# Mutating a minibinder against a Psilocybe DUF6593 protein

An arginine on one of the target's strands meets the starting binder in several ways at once: through a hydrogen bond, through salt bridges and through close side-chain packing. The target is a DUF6593 domain-containing protein from Psilocybe, possibly just one domain of it, and the binder is a helical miniprotein of 77 residues.

Target sequence: MYTNPFGSSGPSYGSLPLADNPSFMKFTFDTRRSGILNCNIIGPNTLVYFNVSSSSTITTISRRNGDVYATIEWTRHPIMQIYGETGRQLTAEWIRLSPDRIQRMVTIRGRNFFWIPRGSRICLYGDDDETSGLSGEIAHISRADREVALHISLLAFNTGFLDTCVLATVLFMSGRNID

Starting binder: MPEDVERYERVIERLANVINSIASLRFFGLLNRAEDELEELRAAGRGPSAEAIAAEVDELIAEERDIEAGERFLRSQ

Here is the predicted structure of the unmutated complex.
């Protein structure tokens, strides 16, 4: 359990920074020092999973080992890339604002996911295809006590959506134009 | 810079109220940025001008009200 992100039982898993709902994992953006664009992202076992680092024109997100996995170029119409997942493209094309402006859609490996504000949270929903196991709320972003938190379901984490959710969190919480 | 602190506090209050009444992702980012900028101002005595973010908030609120009005008009037809 301690080393098993799938299980909710066992004493060893209880030392991880889990969300209030045991089917979710919590990642904390330590924004206290320099805001969201220059922060460490703390996950289970109080480990640094990612670092967000910025110049005036470029933000990079790197893994614990220092490898950059994503970039944001802060031009008038910002440009993003997730290495190994996307090419360079406009953020507006990657995380698409709906015509009524109440949600954003991302297509990941051919499936549509929707970021929707709900009260004090920004929630990520999968489509209604129950065969995928990714129906319903698979993640949410919140802010409390000068910290930004990303909660992601264990299933979404284990199917490789963490990198995408981290980039979306940085984009949404930057306060910059992403269109 | 007491006037800039007061401006940030007003911007943050406006954003908190708007988020409760208008479901828009754009306001969450502006609120987070305003809070970060205010903390930098309090801690270091310097930072971006509150005027810039206040103008962005005003523009976004006006844009959202225009969209809302258009939607009400269409529903009434």
């Amino acid at each position: 359990m301690y080393t098993n992100p799938f299980g909710s039982s066992g004493p060893s898993y209880g030392s991880l920074p889990l969300a209030d709902n045991p089917s979710f994992m919590k990642f904390t953006f330590d924004t206290r020092r320099s805001g969201i664009l220059n922060c460490n992202i703390i996950g289970p076992n109080t480990l640094v999973y990612f670092n967000v680092s910025s110049s005036s024109t470029i933000t990079t997100i790197s893994r614990r080992n220092g490898d950059v996995y994503a970039t944001i170029e802060w031009t008038r119409h910002p440009i993003m890339q997730i290495y190994g997942e996307t090419g360079r493209q406009l953020t507006a094309e990657w995380i698409r604002l709906s015509p009524d402006r109440i949600q954003r859609m991302v297509t990941i490996r051919g499936r549509n996911f929707f970021w929707i504000p709900r009260g004090s949270r920004i929630c990520l929903y999968g489509d209604d295809d129950e065969t995928s196991g990714l129906s319903g709320e698979i993640a949410h972003i919140s802010r409390a006590d000068r910290e930004v938190a990303l909660h992601i379901s264990l299933l979404a984490f284990n199917t490789g959506f963490l990198d995408t959710c981290v980039l979306a969190t940085v984009l949404f919480m930057s306060g910059r134009n992403i269109d | 810079m007491p006037e800039d602190v007061e401006r940030y506090e007003r911007v943050i209050e406006r954003l908190a109220n708007v988020i409760n009444s208008i479901a828009s992702l754009r306001f969450f980012g502006l609120l987070n940025r305003a809070e970060d900028e205010l903390e930098e101002l309090r801690a270091a005595g310097r930072g971006p001008s509150a005027e810039a973010i206040a103008a962005e908030v005003d523009e976004l609120i006006a844009e959202e009200r225009d969209i809302e009005a258009g939607e009400r008009f269409l529903r009434s037809q």

Every structure here is a prediction, and every verdict on binding is computed from those structures rather than measured.

That arginine is the target's R143, and it faces N32, E35 and D36 on the binder's helix 2. Earlier in the same helix, L25 and F28 lie against a largely nonpolar patch around the target's P117 and I122. The binder's helix 3 brings E63, E64 and I67 up to the target's R101.

## Trial 1: R26N

The predicted effect of R26N on binding is strongly unfavorable. The binder's R26, in helix 2, sits near the target's R101, so removing its positive charge might seem to relieve a repulsion. Yet with asparagine there, the binder can no longer be placed reliably on the target. The contacts do not explain why, and R26 stays.

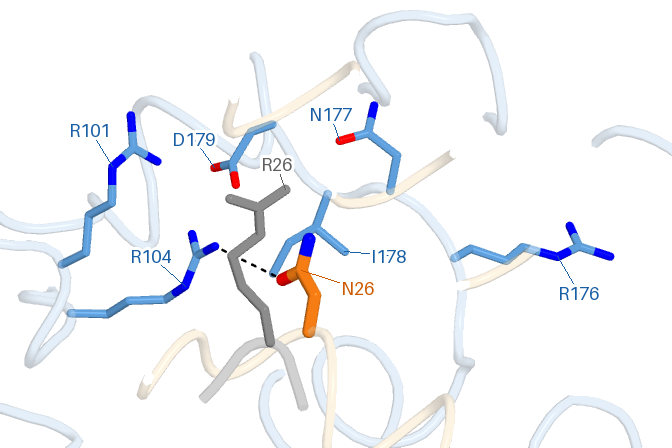
R26N near the target's R101, R104 and D179, with the old side chain gray, the new one orange and target residues blue. Only one of the repeated predictions is pictured each time, with dashes for its possible hydrogen bonds; a bond that most other predictions lack is treated as absent in the text.

## Trial 2: R33I

For binding to the target, R33I is predicted to be highly detrimental. The binder's R33, also in helix 2, rests against the target's G175 and hydrogen bonds to its backbone. With isoleucine, no dependable complex emerges. A short, branched hydrocarbon cannot supply that side-chain bond, which may account for the loss. The mutation is dropped.

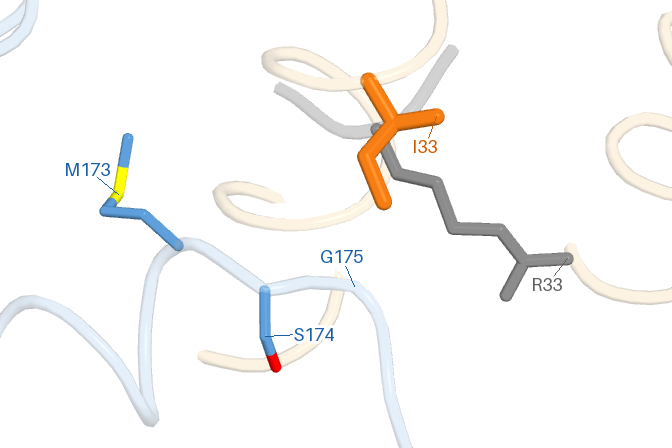
R33I beside the target's M173, S174 and G175.

## Trial 3: L25W, F28Q and N32D

With L25W, F28Q and N32D together, the binder is expected to hold the target much more loosely. All three lie along helix 2. Originally, L25 touches the target's Q103, R104, P117, I122 and F172, while F28 covers P117, S120 and I122. N32 hydrogen bonds to the target's R143 and the backbone of M173.

The variant adds bulk at 25, trades a ring for an amide at 28 and removes a hydrogen bond donor at 32. Its placement becomes uncertain, but the blame cannot be assigned to any one mutation. None is kept.

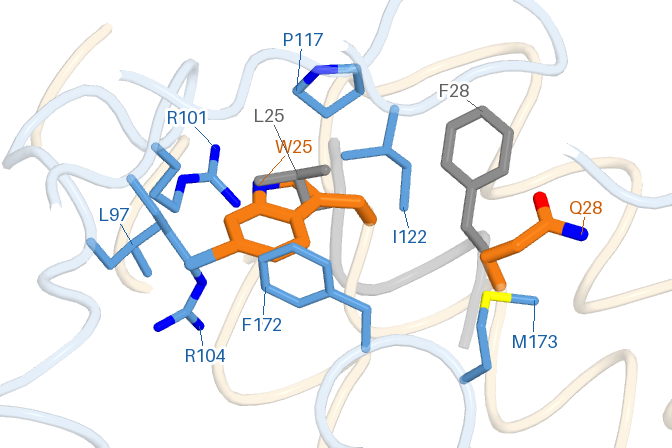
L25W and F28Q among target residues including R104, P117, I122 and F172.

## Trial 4: E63Q

In the model, E63Q probably leaves recognition of the target intact. The binder's E63, in helix 3, forms a salt bridge with the target's R101, whereas neutral glutamine only grazes it. That bridge appears to contribute little, perhaps because the binder's E64 also pairs with R101 in the starting design. With nothing gained, E63 remains.

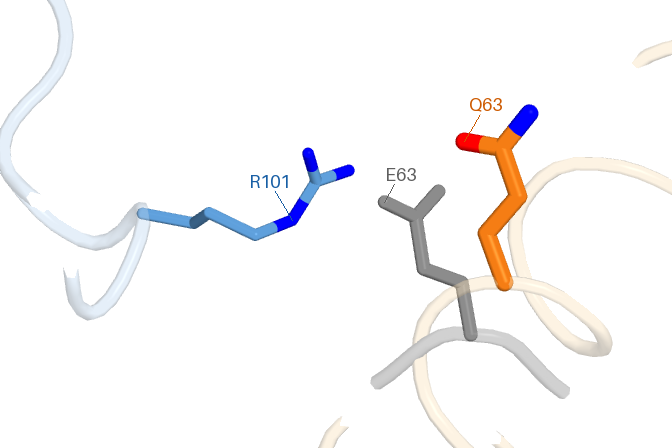
E63Q next to the target's R101.

## Trial 5: D36E

Next to the best design so far, the D36E variant is predicted to bind much better. The binder's D36, in helix 2, makes a salt bridge with the target's R143. Glutamate, one carbon longer, gives that up to lie against the target's G35 and hydrogen bond to the backbone of I36. The extra reach seems to let the carboxylate anchor on this loop, while the binder's E35 still pairs with R143.

Elsewhere, the binder's F28 picks up contact with the target's R121, and its R42 comes near the like-charged R146. D36E is carried forward.

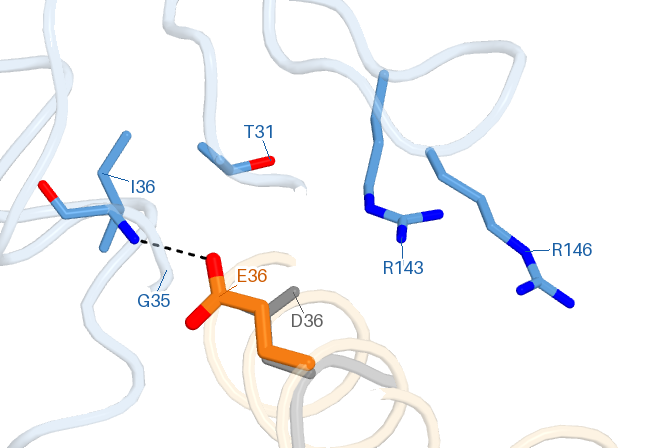
D36E with the target's T31, G35, I36, R143 and R146.

## Trial 6: A23F

The computed effect of A23F on binding is unfavorable. The binder's A23, in the loop before helix 2, only brushes the target's R101, I102 and P117. Phenylalanine adds a faint touch on G119 but settles firmly against nothing. The likely problem is a large nonpolar ring with no pocket to bury it, so alanine stays.

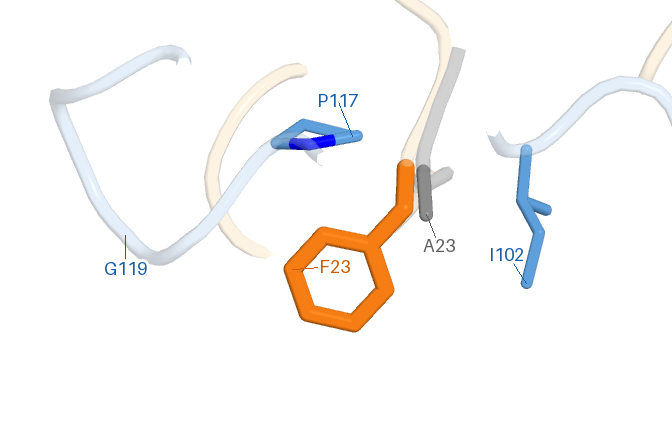
A23F near the target's I102, P117 and G119.

## Trial 7: E36M

E36M is predicted to do serious harm to binding. Methionine has similar reach to the binder's E36 but is a poor substitute for the carboxylate that bonds to the target's I36 backbone. The variant has no trustworthy position on the target, suggesting that length alone is not enough here. E36 is retained.

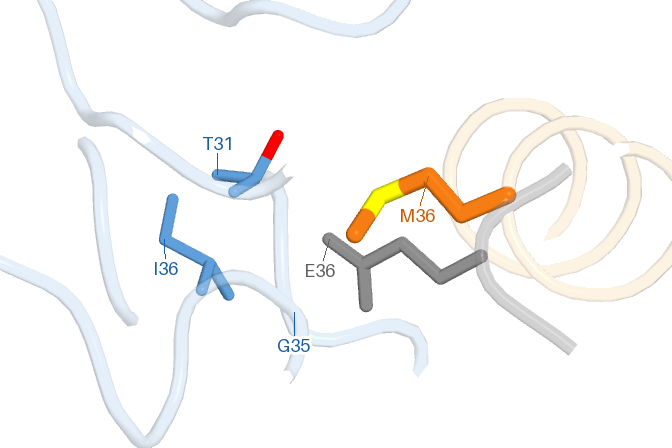
E36M beside the target's T31, G35 and I36.

## Trial 8: A23S

With A23S, the binder is expected to hold the target about as tightly as the best design so far. Serine replaces alanine's glancing contacts with a firmer one against the target's I102, but gains no hydrogen bond. A small side chain seems to be tolerated in this loop without adding much. The mutation is not adopted.

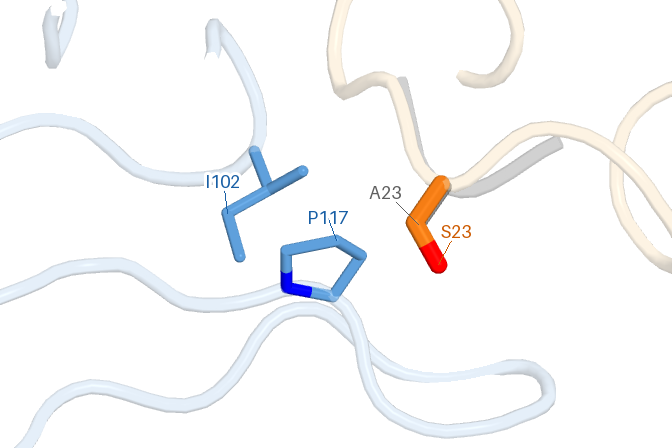
A23S next to the target's I102 and P117.

## Trial 9: R26L

According to the model, R26L probably impairs recognition of the target severely. In the best design so far, the binder's R26 has no consistent target partner, yet leucine leaves the complex poorly defined, just as asparagine does. Arginine may support the binder's own fold or charge balance, though the contacts cannot tell us. R26 stays.

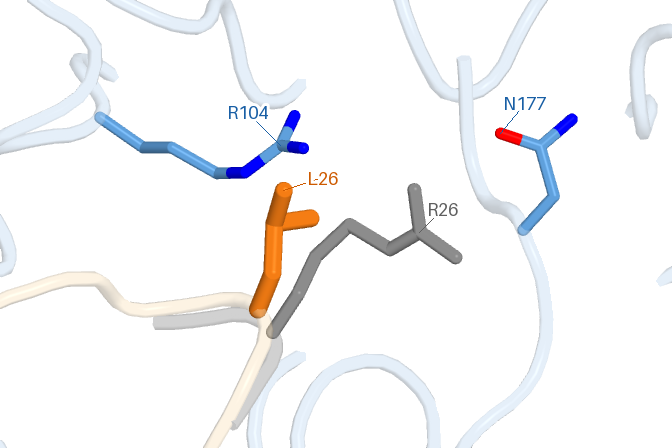
R26L near the target's R104 and N177.

## Trial 10: F28E

Compared with the best design so far, the F28E variant is predicted to bind far worse. The ring of the binder's F28 spreads across the target's P117, S120, R121 and I122. Glutamate keeps only I122 and forms no salt bridge with R121. This patch appears to need a broad hydrophobic face, which a carboxylate cannot offer, and F28 is kept.

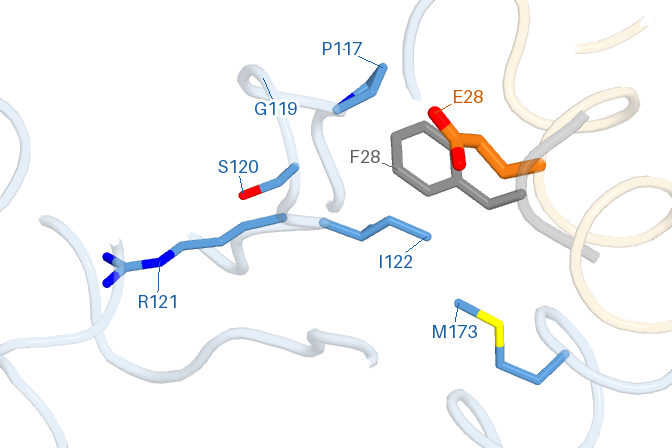
F28E among target residues including P117, S120, R121 and I122.

## Trial 11: N32S

The modelled effect of N32S on binding is very unfavorable. The binder's N32 nestles against the target's R143 and M173, hydrogen bonding to the former and to the backbone of the latter. With serine, no convincing complex forms. Its lone hydroxyl is probably too short to bridge both partners as an amide can. The mutation is discarded.

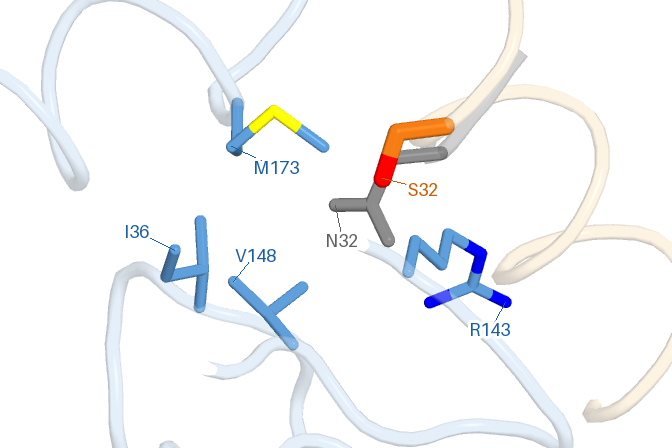
N32S with the target's I36, R143, V148 and M173.

## Trial 12: E36S

For binding, E36S is computed to be markedly detrimental. Serine loses the hold that the binder's E36 has on the target's G35 and I36, and merely skims R143. Together with aspartate and methionine, this suggests that the position needs both reach and a good hydrogen bond acceptor. E36 stays.

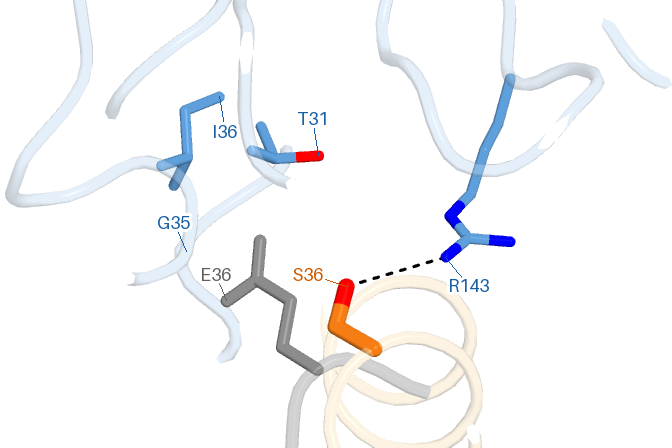
E36S near the target's T31, G35, I36 and R143.

## Trial 13: L25D

With L25D, the binder is expected to grip the target more tightly. The binder's L25 touches the target's Q103, R104, P117, I122 and F172. Aspartate keeps only R104 and F172, but forms a salt bridge with R104. The binder's G29 also gains a backbone-to-backbone hydrogen bond with F172.

Although the position looks hydrophobic, an arginine borders it, and pairing with that charge seems to outweigh the lost packing. L25D joins D36E in the best design so far.

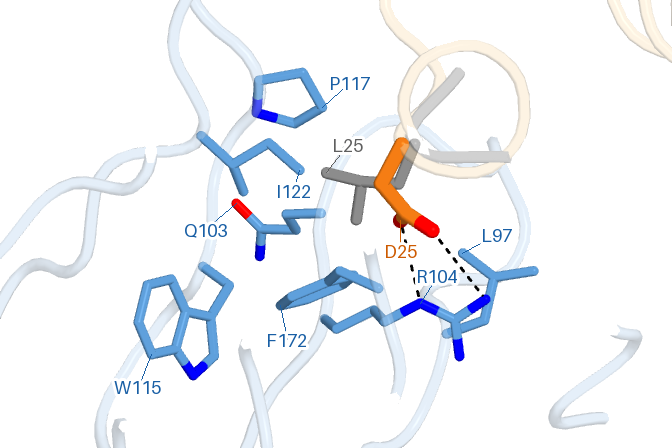
L25D among target residues including Q103, R104, P117, I122 and F172.

## Trial 14: N32F

In the model, N32F probably weakens recognition of the target greatly. Phenylalanine still touches the target's R143 and M173 and reaches T31 and V148 as well, but both of asparagine's hydrogen bonds disappear. The binder's E35 also stops lying closely against R143. Wider contact evidently fails to replace well-placed polar bonds, so N32 remains.

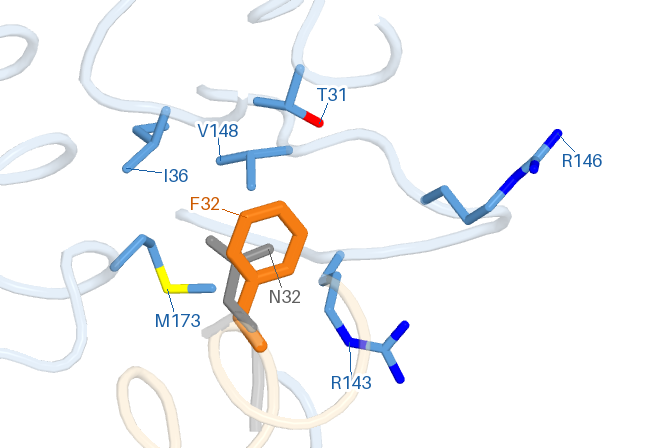
N32F with target residues including T31, R143, V148 and M173.

## Trial 15: A23Q, S24E and E71R

Next to the best design so far, the variant with A23Q, S24E and E71R is predicted to bind better. In the binder's loop, A23 and S24 make only faint contacts. Q23 now lies against the target's R118 and G119 and hydrogen bonds to the G119 backbone, while E24 rests on R101. In helix 3, R71 only grazes the target's D100, as E71 does.

Meanwhile, the binder's R26 gains contact with the target's L97 and nears the like-charged R104, and G29 loses its bond to F172. The firmer loop contacts are a plausible source of the gain, but no mutation is tested alone. All three are kept.

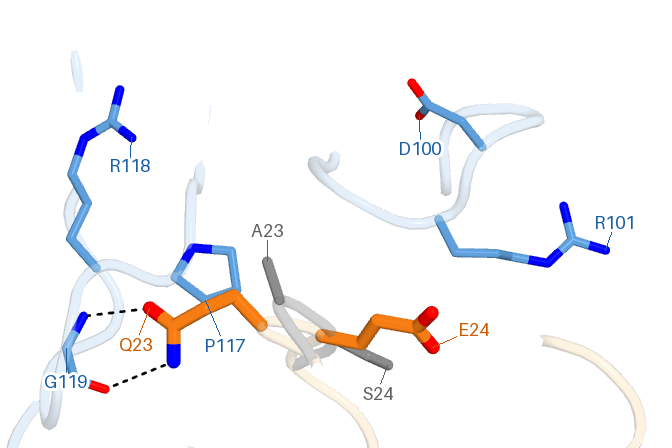
A23Q and S24E beside the target's D100, R101, P117, R118 and G119.

## The resulting design

The best design overall carries A23Q, S24E, L25D, D36E and E71R. Its interface is modelled with confidence, and it is predicted to bind far better than the starting binder.

Final binder: MPEDVERYERVIERLANVINSIQEDRFFGLLNRAEEELEELRAAGRGPSAEAIAAEVDELIAEERDIEAGRRFLRSQ

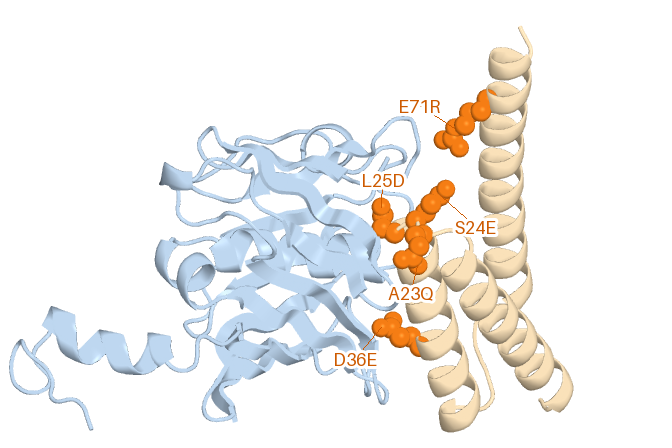
The whole final complex, with the target pale blue, the binder pale orange and side chains that differ from the start as orange spheres.

## What this target wants

The predictions favor an interface carried by the binder's helix 2. They prefer aspartate at 25 to pair with the target's R104, and phenylalanine at 28 to cover P117 and I122. Asparagine suits 32, linking the target's R143 to the M173 backbone, and glutamate suits 36, reaching the I36 backbone. Arginine is favored at 33, where it bonds to the target's G175, and at 26, for reasons that remain unclear.

The binder's E35 and E39 pair with the target's R143 and R146, though neither is tested, and the charge at 63 looks dispensable. Longer polar side chains at 23 and 24 are favored as part of a set with R71.

The predictions argue against a bulky ring at 23, an acid at 28, serine or phenylalanine at 32, and short or nonpolar side chains at 36. Above all, they disfavor trading a hydrogen bond to the target's backbone for hydrophobic bulk.